# Reading nanobody edits against a bacterial KaiB domain protein

The target is a bacterial KaiB domain-containing protein: MENVESYEPVQALASNDHWEFKLYVAGHTDRSIKAFENLKKVCEEYLREQYNIEVIDLLENPQIAKQDQIIALPTLVRKLPTPFKKIIGDLSNKEKILVGLEIHKVYTNQGGDQL

The starting nanobody, numbered sequentially along its chain, is: QVQLQESGGGLVQAGGSLRLSCTTSGFTNLFVTMSWFRQAPGEEREFVGAIELVSGSIDYADSVKGRFTISRDNAKNTFYLQMNSLKTEDTAVYYCARSRTYGVNRDALVWGQGTQVTVSS

Predicted starting complex, target first:
């Protein structure tokens, strides 16, 4: 019987507005830890259930720095949505992250009565 | 190259205990999640539990919560799964895995070879 039951994901909705990030680090320096924590915080606040972060440690795969043109660390690259966006540093300036990654325009509504 | 090696599997009677170990080589960074999975014959791999090394946060599958405990020994690069109150349905090959992915499910896992756990009634 050719029609084997569908095994495709039950929800394709998660891919409608999906954000994909790669965070390049070299070990666990204070700056790299800050960058990771700051990125996760932004993603959880603005992109809940819509993001994926892959952390790429250049100590494990040093050839990736040249292949991906990473010249400083830590570096964040947004892969999705296209086009790619790149931010260098510990990501401590939330407004710069939101503007640079174009997350801010999604968050124009008054969400907000939280402190 | 990162390698994961499980050990500590074996045959145990229901109600008993077993401690699995996962020894890692080739990495020292904290931006990973270490996970335990299991696979019974003819079934898909099932999540058992995980520890996020940066935060120390630990999660367990509901089926094992309260019976299994994840811990680590940073000096030995070793992660443990302490399994108590074992049931016959815990019989499976247990795998250690490492993920560098956070957020919605993206499978970027490095897998160990697995260790057999058999729980007899």
């Amino acid at each position: 019987m050719e029609n084997v039951e569908s095994y495709e994901p039950v929800q394709a909705l998660a891919s409608n507005d999906h954000w994909e990030f790669k965070l390049y680090v070299a070990g666990h320096t204070d700056r790299s830890i800050k960058a990771f924590e700051n990125l996760k915080k932004v993603c959880e606040e603005y992109l809940r259930e819509q993001y994926n972060i892959e952390v790429i440690d250049l100590l494990e795969n040093p050839q990736i720095a040249k292949q991906d043109q990473i010249i400083a660390l830590p570096t964040l690259v947004r892969k999705l949505p296209t086009p790619f966006k790149k931010i260098i540093g510990d990501l401590s300036n939330k407004e710069k992250i939101l503007v640079g990654l174009e997350i801010h325009k999604v968050y124009t509504n008054q969400g907000g009565d939280q402190l | 190259q990162v390698q994961l090696q499980e050990s500590g599997g074996g045959l145990v009677q229901a109600g008993g205990s077993l401690r699995l170990s996962c020894t890692t080589s080739g990495f020292t960074n904290l931006f990973v999640t270490m996970s335990w999975f299991r696979q019974a014959p003819g079934e898909e791999r099932e999540f058992v539990g995980a520890i996020e090394l940066v935060s120390g946060s630990i999660d367990y599958a509901d089926s094992v919560k309260g019976r299994f405990t994840i811990s680590r020994d940073n000096a030995k690069n070793t992660f443990y799964l302490q399994m108590n109150s074992l049931k016959t349905e815990d019989t499976a090959v247990y795998y250690c895995a490492r993920s560098r992915t956070y957020g919605v499910n993206r499978d970027a896992l490095v897998w160990g070879q697995g260790t057999q756990v058999t729980v007899s009634s």

Every binding outcome here is computed from predicted structures, with nothing measured.

## 1. Phe27Met and Arg100Leu

What happens with Phe27Met in the binder's CDR1 loop and Arg100Leu in CDR3?

Result: Predicted binding is essentially unchanged, and the starting design stays. Either residue at 27 only grazes target Glu60. Leu100 loses arginine's salt bridge to target Glu60 and backbone hydrogen bond to target Val55, so the contacts do not explain the tolerance.

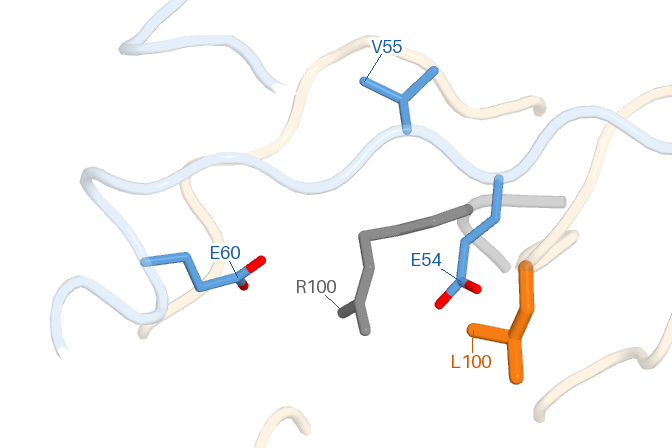
Arg100Leu with target Glu54, Val55 and Glu60; the old side chain is gray, the new one orange and target residues blue. Dashes in these pictures mark polar contacts in a single prediction; the description keeps to bonds found in a majority of the models.

## 2. Thr101His

How does the larger side chain of Thr101His fare in CDR3?

Result: Predicted binding is improved, making this the best design so far. Threonine barely reaches the target strand from Asn52 to Glu54. Histidine's polar ring hydrogen-bonds to target Asn52 and rests against Glu54, which probably outweighs binder Val104 losing its backbone bond to that asparagine.

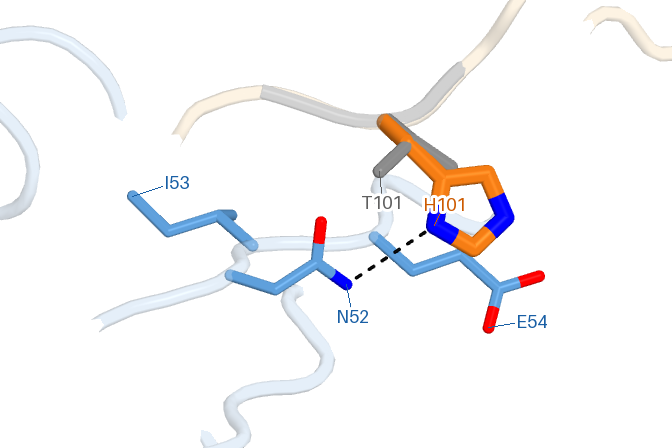
Thr101His with target Asn52, Ile53 and Glu54.

## 3. Thr33Ile and Val54Leu

What follows from Thr33Ile in CDR1 and Val54Leu in CDR2?

Result: The pair is computed to be favorable and is carried forward. Binder position 33 makes no lasting contact before or after. Leu54, like valine, lies against target helix residues Ile33 and Phe36. It may cover this hydrophobic patch more fully, though neither edit is tested alone. Elsewhere, binder Phe27 gains contact with target Leu59, and binder Arg100 loses its bridge to target Glu60.

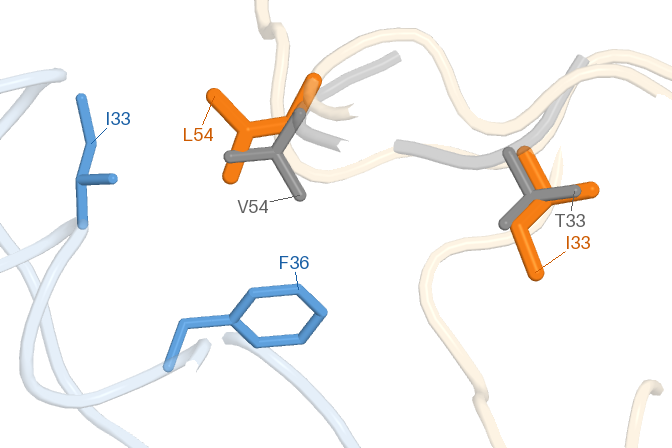
Val54Leu and Thr33Ile with target Ile33 and Phe36.

## 4. Glu52Pro and Arg100Trp

What if Glu52Pro in CDR2 and Arg100Trp in CDR3 replace two charged residues?

Result: Predicted binding is greatly reduced, and both edits are dropped. Two salt bridges disappear, from binder Glu52 to target Lys40 and from binder Arg100 to its current partner, target Glu54. Trp100 keeps the backbone bond to target Val55, suggesting that the cost lies in the side chains.

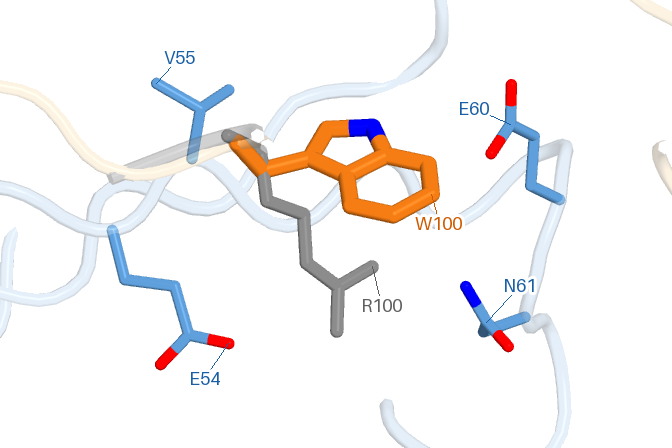
Arg100Trp with target Glu54, Val55, Glu60 and Asn61.

## 5. Phe27Leu

How does CDR1 respond to Phe27Leu?

Result: The edit is predicted to weaken binding and is not kept. Phenylalanine leans on target loop residues Leu59 and Glu60, whereas leucine finds no stable partner. Hydrogen bonds from binder Arg100 and His101 to the target strand also vanish, so the effect may spread beyond CDR1.

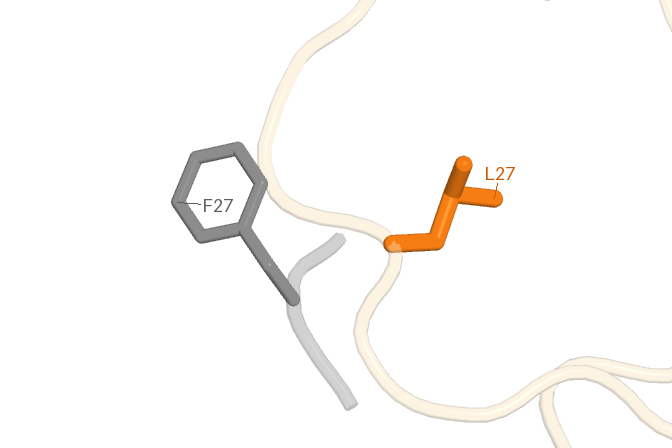
Phe27Leu, with the old binder superimposed on the new pose.

## 6. Phe27Met and Glu52Asp

What does Phe27Met do alongside Glu52Asp in CDR2?

Result: This design is computed to be strongly unfavorable and is set aside. Met27 loses target Leu59 and only brushes Glu60. Binder Asp52 keeps its charge but no longer bridges to target Lys40, plausibly because it is one carbon shorter. The same two strand hydrogen bonds are lost as in design 5.

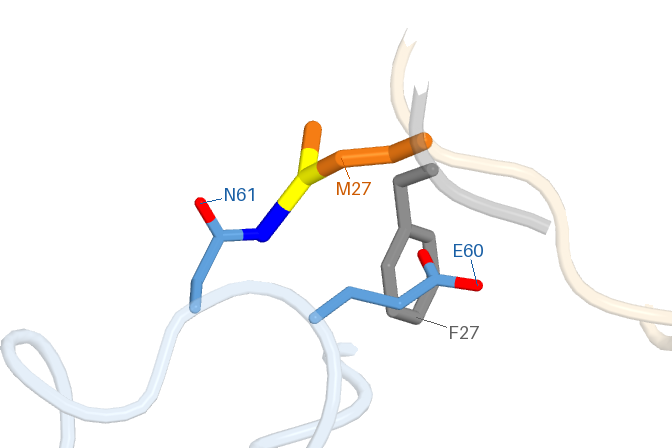
Phe27Met with target Glu60 and Asn61, the old binder superimposed on the new pose.

## 7. Thr28Leu and Phe31Ile

What comes of two aliphatic edits in CDR1, Thr28Leu and Phe31Ile?

Result: Predicted binding is reduced, so neither is retained. Phe31 nestles among target Val25, His28, Ser32, Ile33, Phe36 and Val55. The smaller isoleucine misses target Val25 and His28, perhaps underfilling the site. Leu28 also gives up threonine's faint contact with target His28.

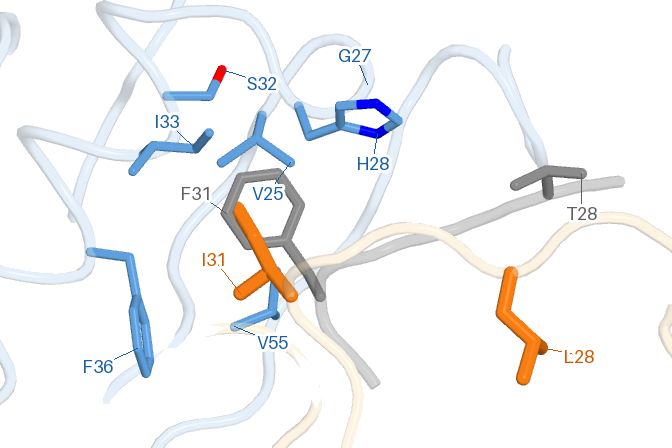
Phe31Ile and Thr28Leu with target Val25, His28, Ser32, Ile33, Phe36 and Val55.

## 8. His101Val and Val104Ala

How do smaller CDR3 side chains, His101Val and Val104Ala, compare?

Result: Together they are predicted to be highly deleterious and are discarded. Val101 touches target Asn52 but lacks histidine's hydrogen bond to it and its contact with target Glu54. Ala104 preserves the contact with target Glu49 and the backbone bond to Tyr51. These changes only partly explain so large a drop.

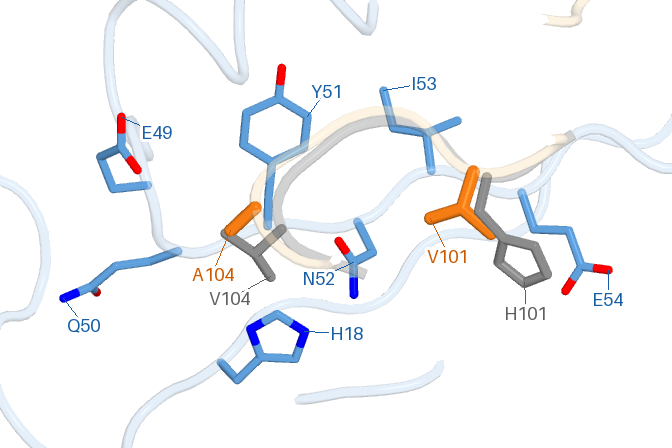
Val104Ala and His101Val with target Glu49, Tyr51, Asn52 and Glu54.

## 9. Arg100Lys and His101Met

What about Arg100Lys and His101Met, side by side in CDR3?

Result: The pair is predicted to weaken binding, and the best design so far stands. Lys100 bridges to target Glu60 in place of Glu54. Met101 lies against target Asn52 and Glu54 without histidine's hydrogen bond. Either change could contribute.

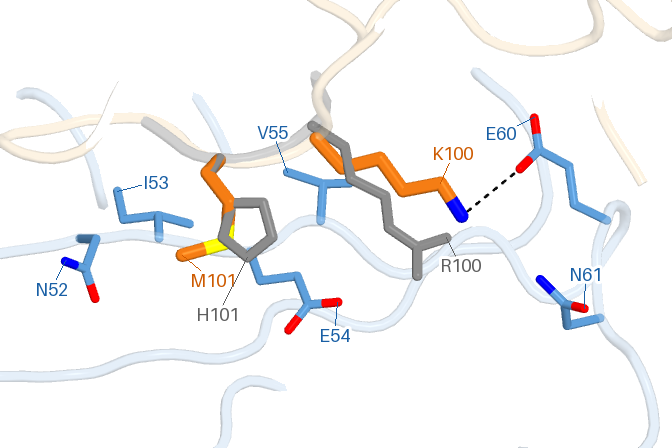
Arg100Lys and His101Met with target Asn52, Glu54, Val55 and Glu60.

## 10. Arg100Lys

What does Arg100Lys do alone?

Result: Predicted binding is sharply reduced, so arginine stays. Lysine holds the backbone bond to target Val55 but forms no salt bridge. Arginine's longer, forked side chain may suit target Glu54 better. That bridge is absent from the starting design, which could explain why leucine is tolerated there.

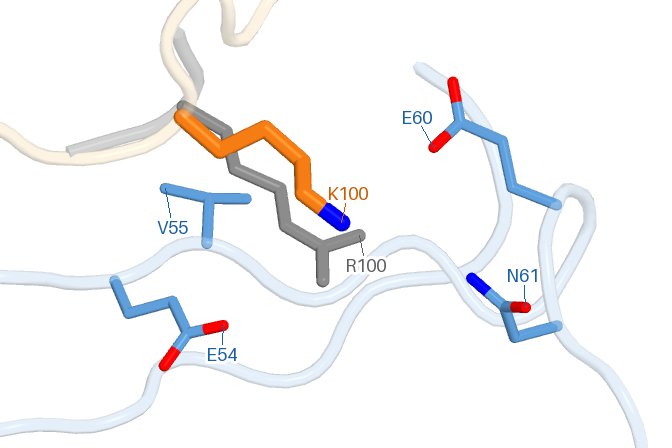
Arg100Lys with target Glu54, Val55, Glu60 and Asn61.

## 11. Arg100Phe and Val104Phe

How does CDR3 take two aromatic rings, Arg100Phe and Val104Phe?

Result: The combination is computed to be very unfavorable and is dropped. Both positions keep their backbone bonds, and Phe104 still meets target Glu49. Uncharged Phe100 cannot bridge to target Glu54, a likely cost given design 10.

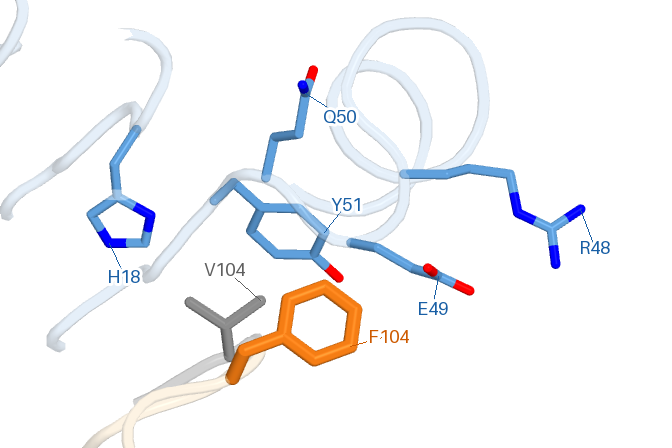
Val104Phe with target His18, Glu49 and Tyr51.

## 12. Phe31Thr and Asn105Gln

What is the effect of Phe31Thr in CDR1 with Asn105Gln in CDR3?

Result: These edits are predicted to weaken binding greatly, and neither is kept. Small, polar Thr31 loses all of phenylalanine's contacts, while Gln105 only skims target Asn52, where asparagine sits closely. The binder shifts on the target, consistent with losing a hydrophobic anchor.

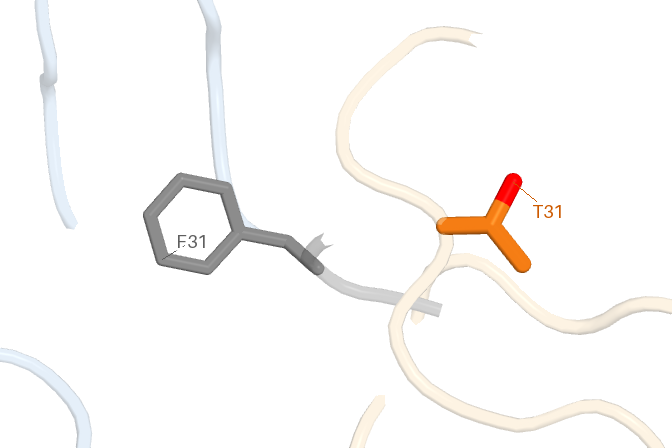
Phe31Thr, with the old binder superimposed on the new pose.

## 13. Asp107Pro and Leu109Asp

What do Asp107Pro and Leu109Asp do farther along CDR3?

Result: Predicted binding is improved, and this becomes the best design so far. Neither original residue steadily touches the target, nor does Pro107, and Asp109 sits near the like charge of target Glu60. These contacts do not explain the gain. Proline might stiffen the loop, where binder Asn105 trades packing against target Asn52 for a backbone hydrogen bond, but neither edit is isolated.

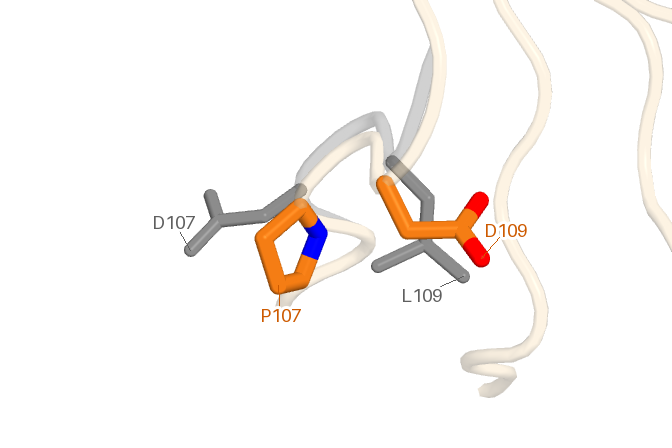
Leu109Asp and Asp107Pro in the binder.

## 14. Phe27Val and Asn105Glu

How does Phe27Val in CDR1 fare with Asn105Glu in CDR3?

Result: The pair is predicted to be neutral and is not adopted. Val27 loses target Asp57 and Glu60 but, unlike leucine or methionine, holds Leu59, possibly the more important contact. Glu105 keeps the hydrogen bond to target Asn52 through its backbone.

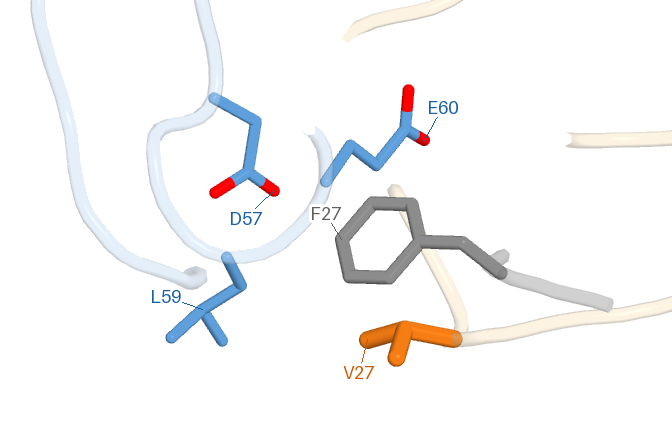
Phe27Val with target Asp57, Leu59 and Glu60.

## 15. His101Thr and Val104Arg

What if His101Thr restores threonine while Val104Arg adds a charge to CDR3?

Result: Predicted binding is about unchanged, and the best design so far remains. Position 101 switches from target Glu54 to Asn52. Arg104 keeps valine's contacts and adds a backbone bond to target Asn52. The edits may offset each other, or histidine may matter less now that its own hydrogen bond is absent.

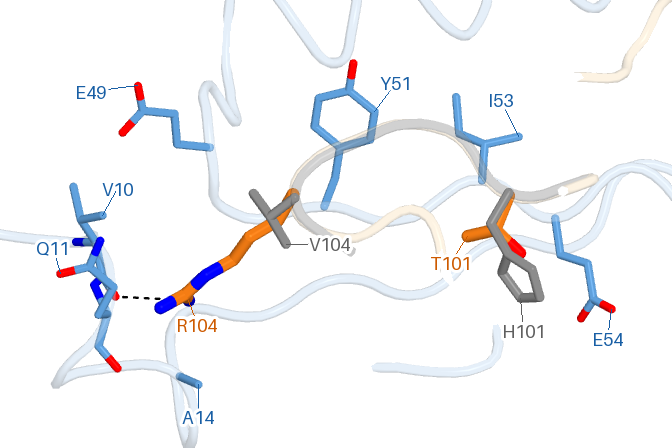
Val104Arg and His101Thr with target Glu49, Tyr51, Ile53 and Glu54.

## 16. Val104Ile

What does the extra carbon of Val104Ile do in CDR3?

Result: The edit is predicted to be neutral, so valine stays. Isoleucine retains the contacts with target Glu49 and Tyr51, reaches target His18 and adds a backbone bond to target Asn52. Additional contacts need not bring a predicted gain.

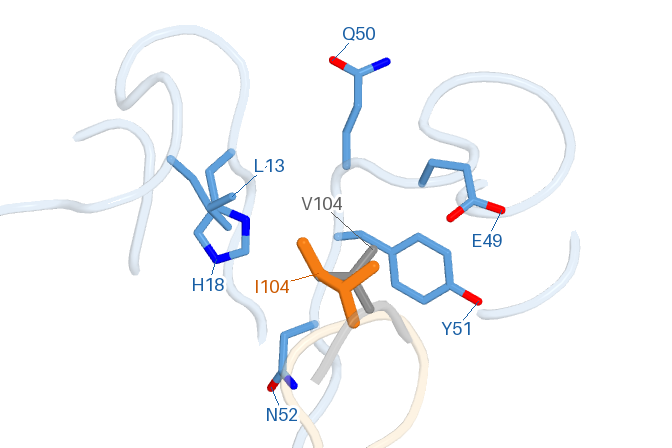
Val104Ile with target His18, Glu49, Tyr51 and Asn52.

## What this target wants

Design 13 is the overall best, with predicted binding greatly improved over the start. It carries Thr33Ile, Val54Leu, Thr101His, Asp107Pro and Leu109Asp: QVQLQESGGGLVQAGGSLRLSCTTSGFTNLFVIMSWFRQAPGEEREFVGAIELLSGSIDYADSVKGRFTISRDNAKNTFYLQMNSLKTEDTAVYYCARSRHYGVNRPADVWGQGTQVTVSS

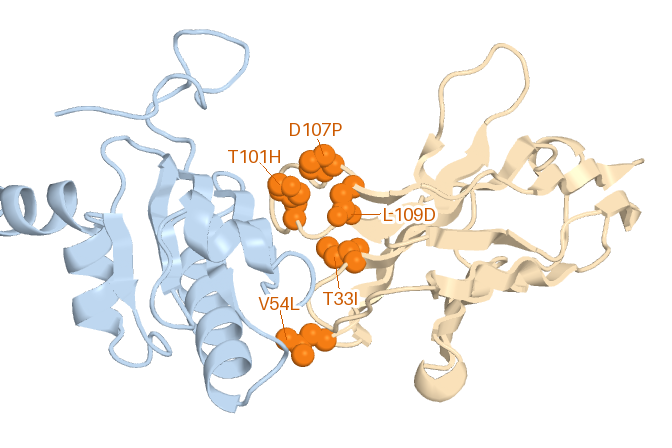
The final complex, with the target pale blue, the binder pale orange and side chains that differ from the start as orange spheres.

The predictions favor hydrophobic cover for the target helix around Ile33 and Phe36, supplied by binder Phe31, Leu54 and Tyr102, with binder Glu52 reaching target Lys40. At binder position 27, they favor a hydrophobic side chain that stays against target Leu59.

Along the target strand, binder positions 100, 102 and 104 pair backbone to backbone with target Val55, Ile53 and Tyr51. Here the predictions favor arginine at 100, bridging to target Glu54, and less firmly histidine at 101, while 104 accepts valine or isoleucine. Pro107 and Asp109 are favored as a pair, for unclear reasons.

The designs to avoid, by these predictions, shrink binder Phe31 or break the salt bridges of binder Glu52 and Arg100, even with replacements of the same charge.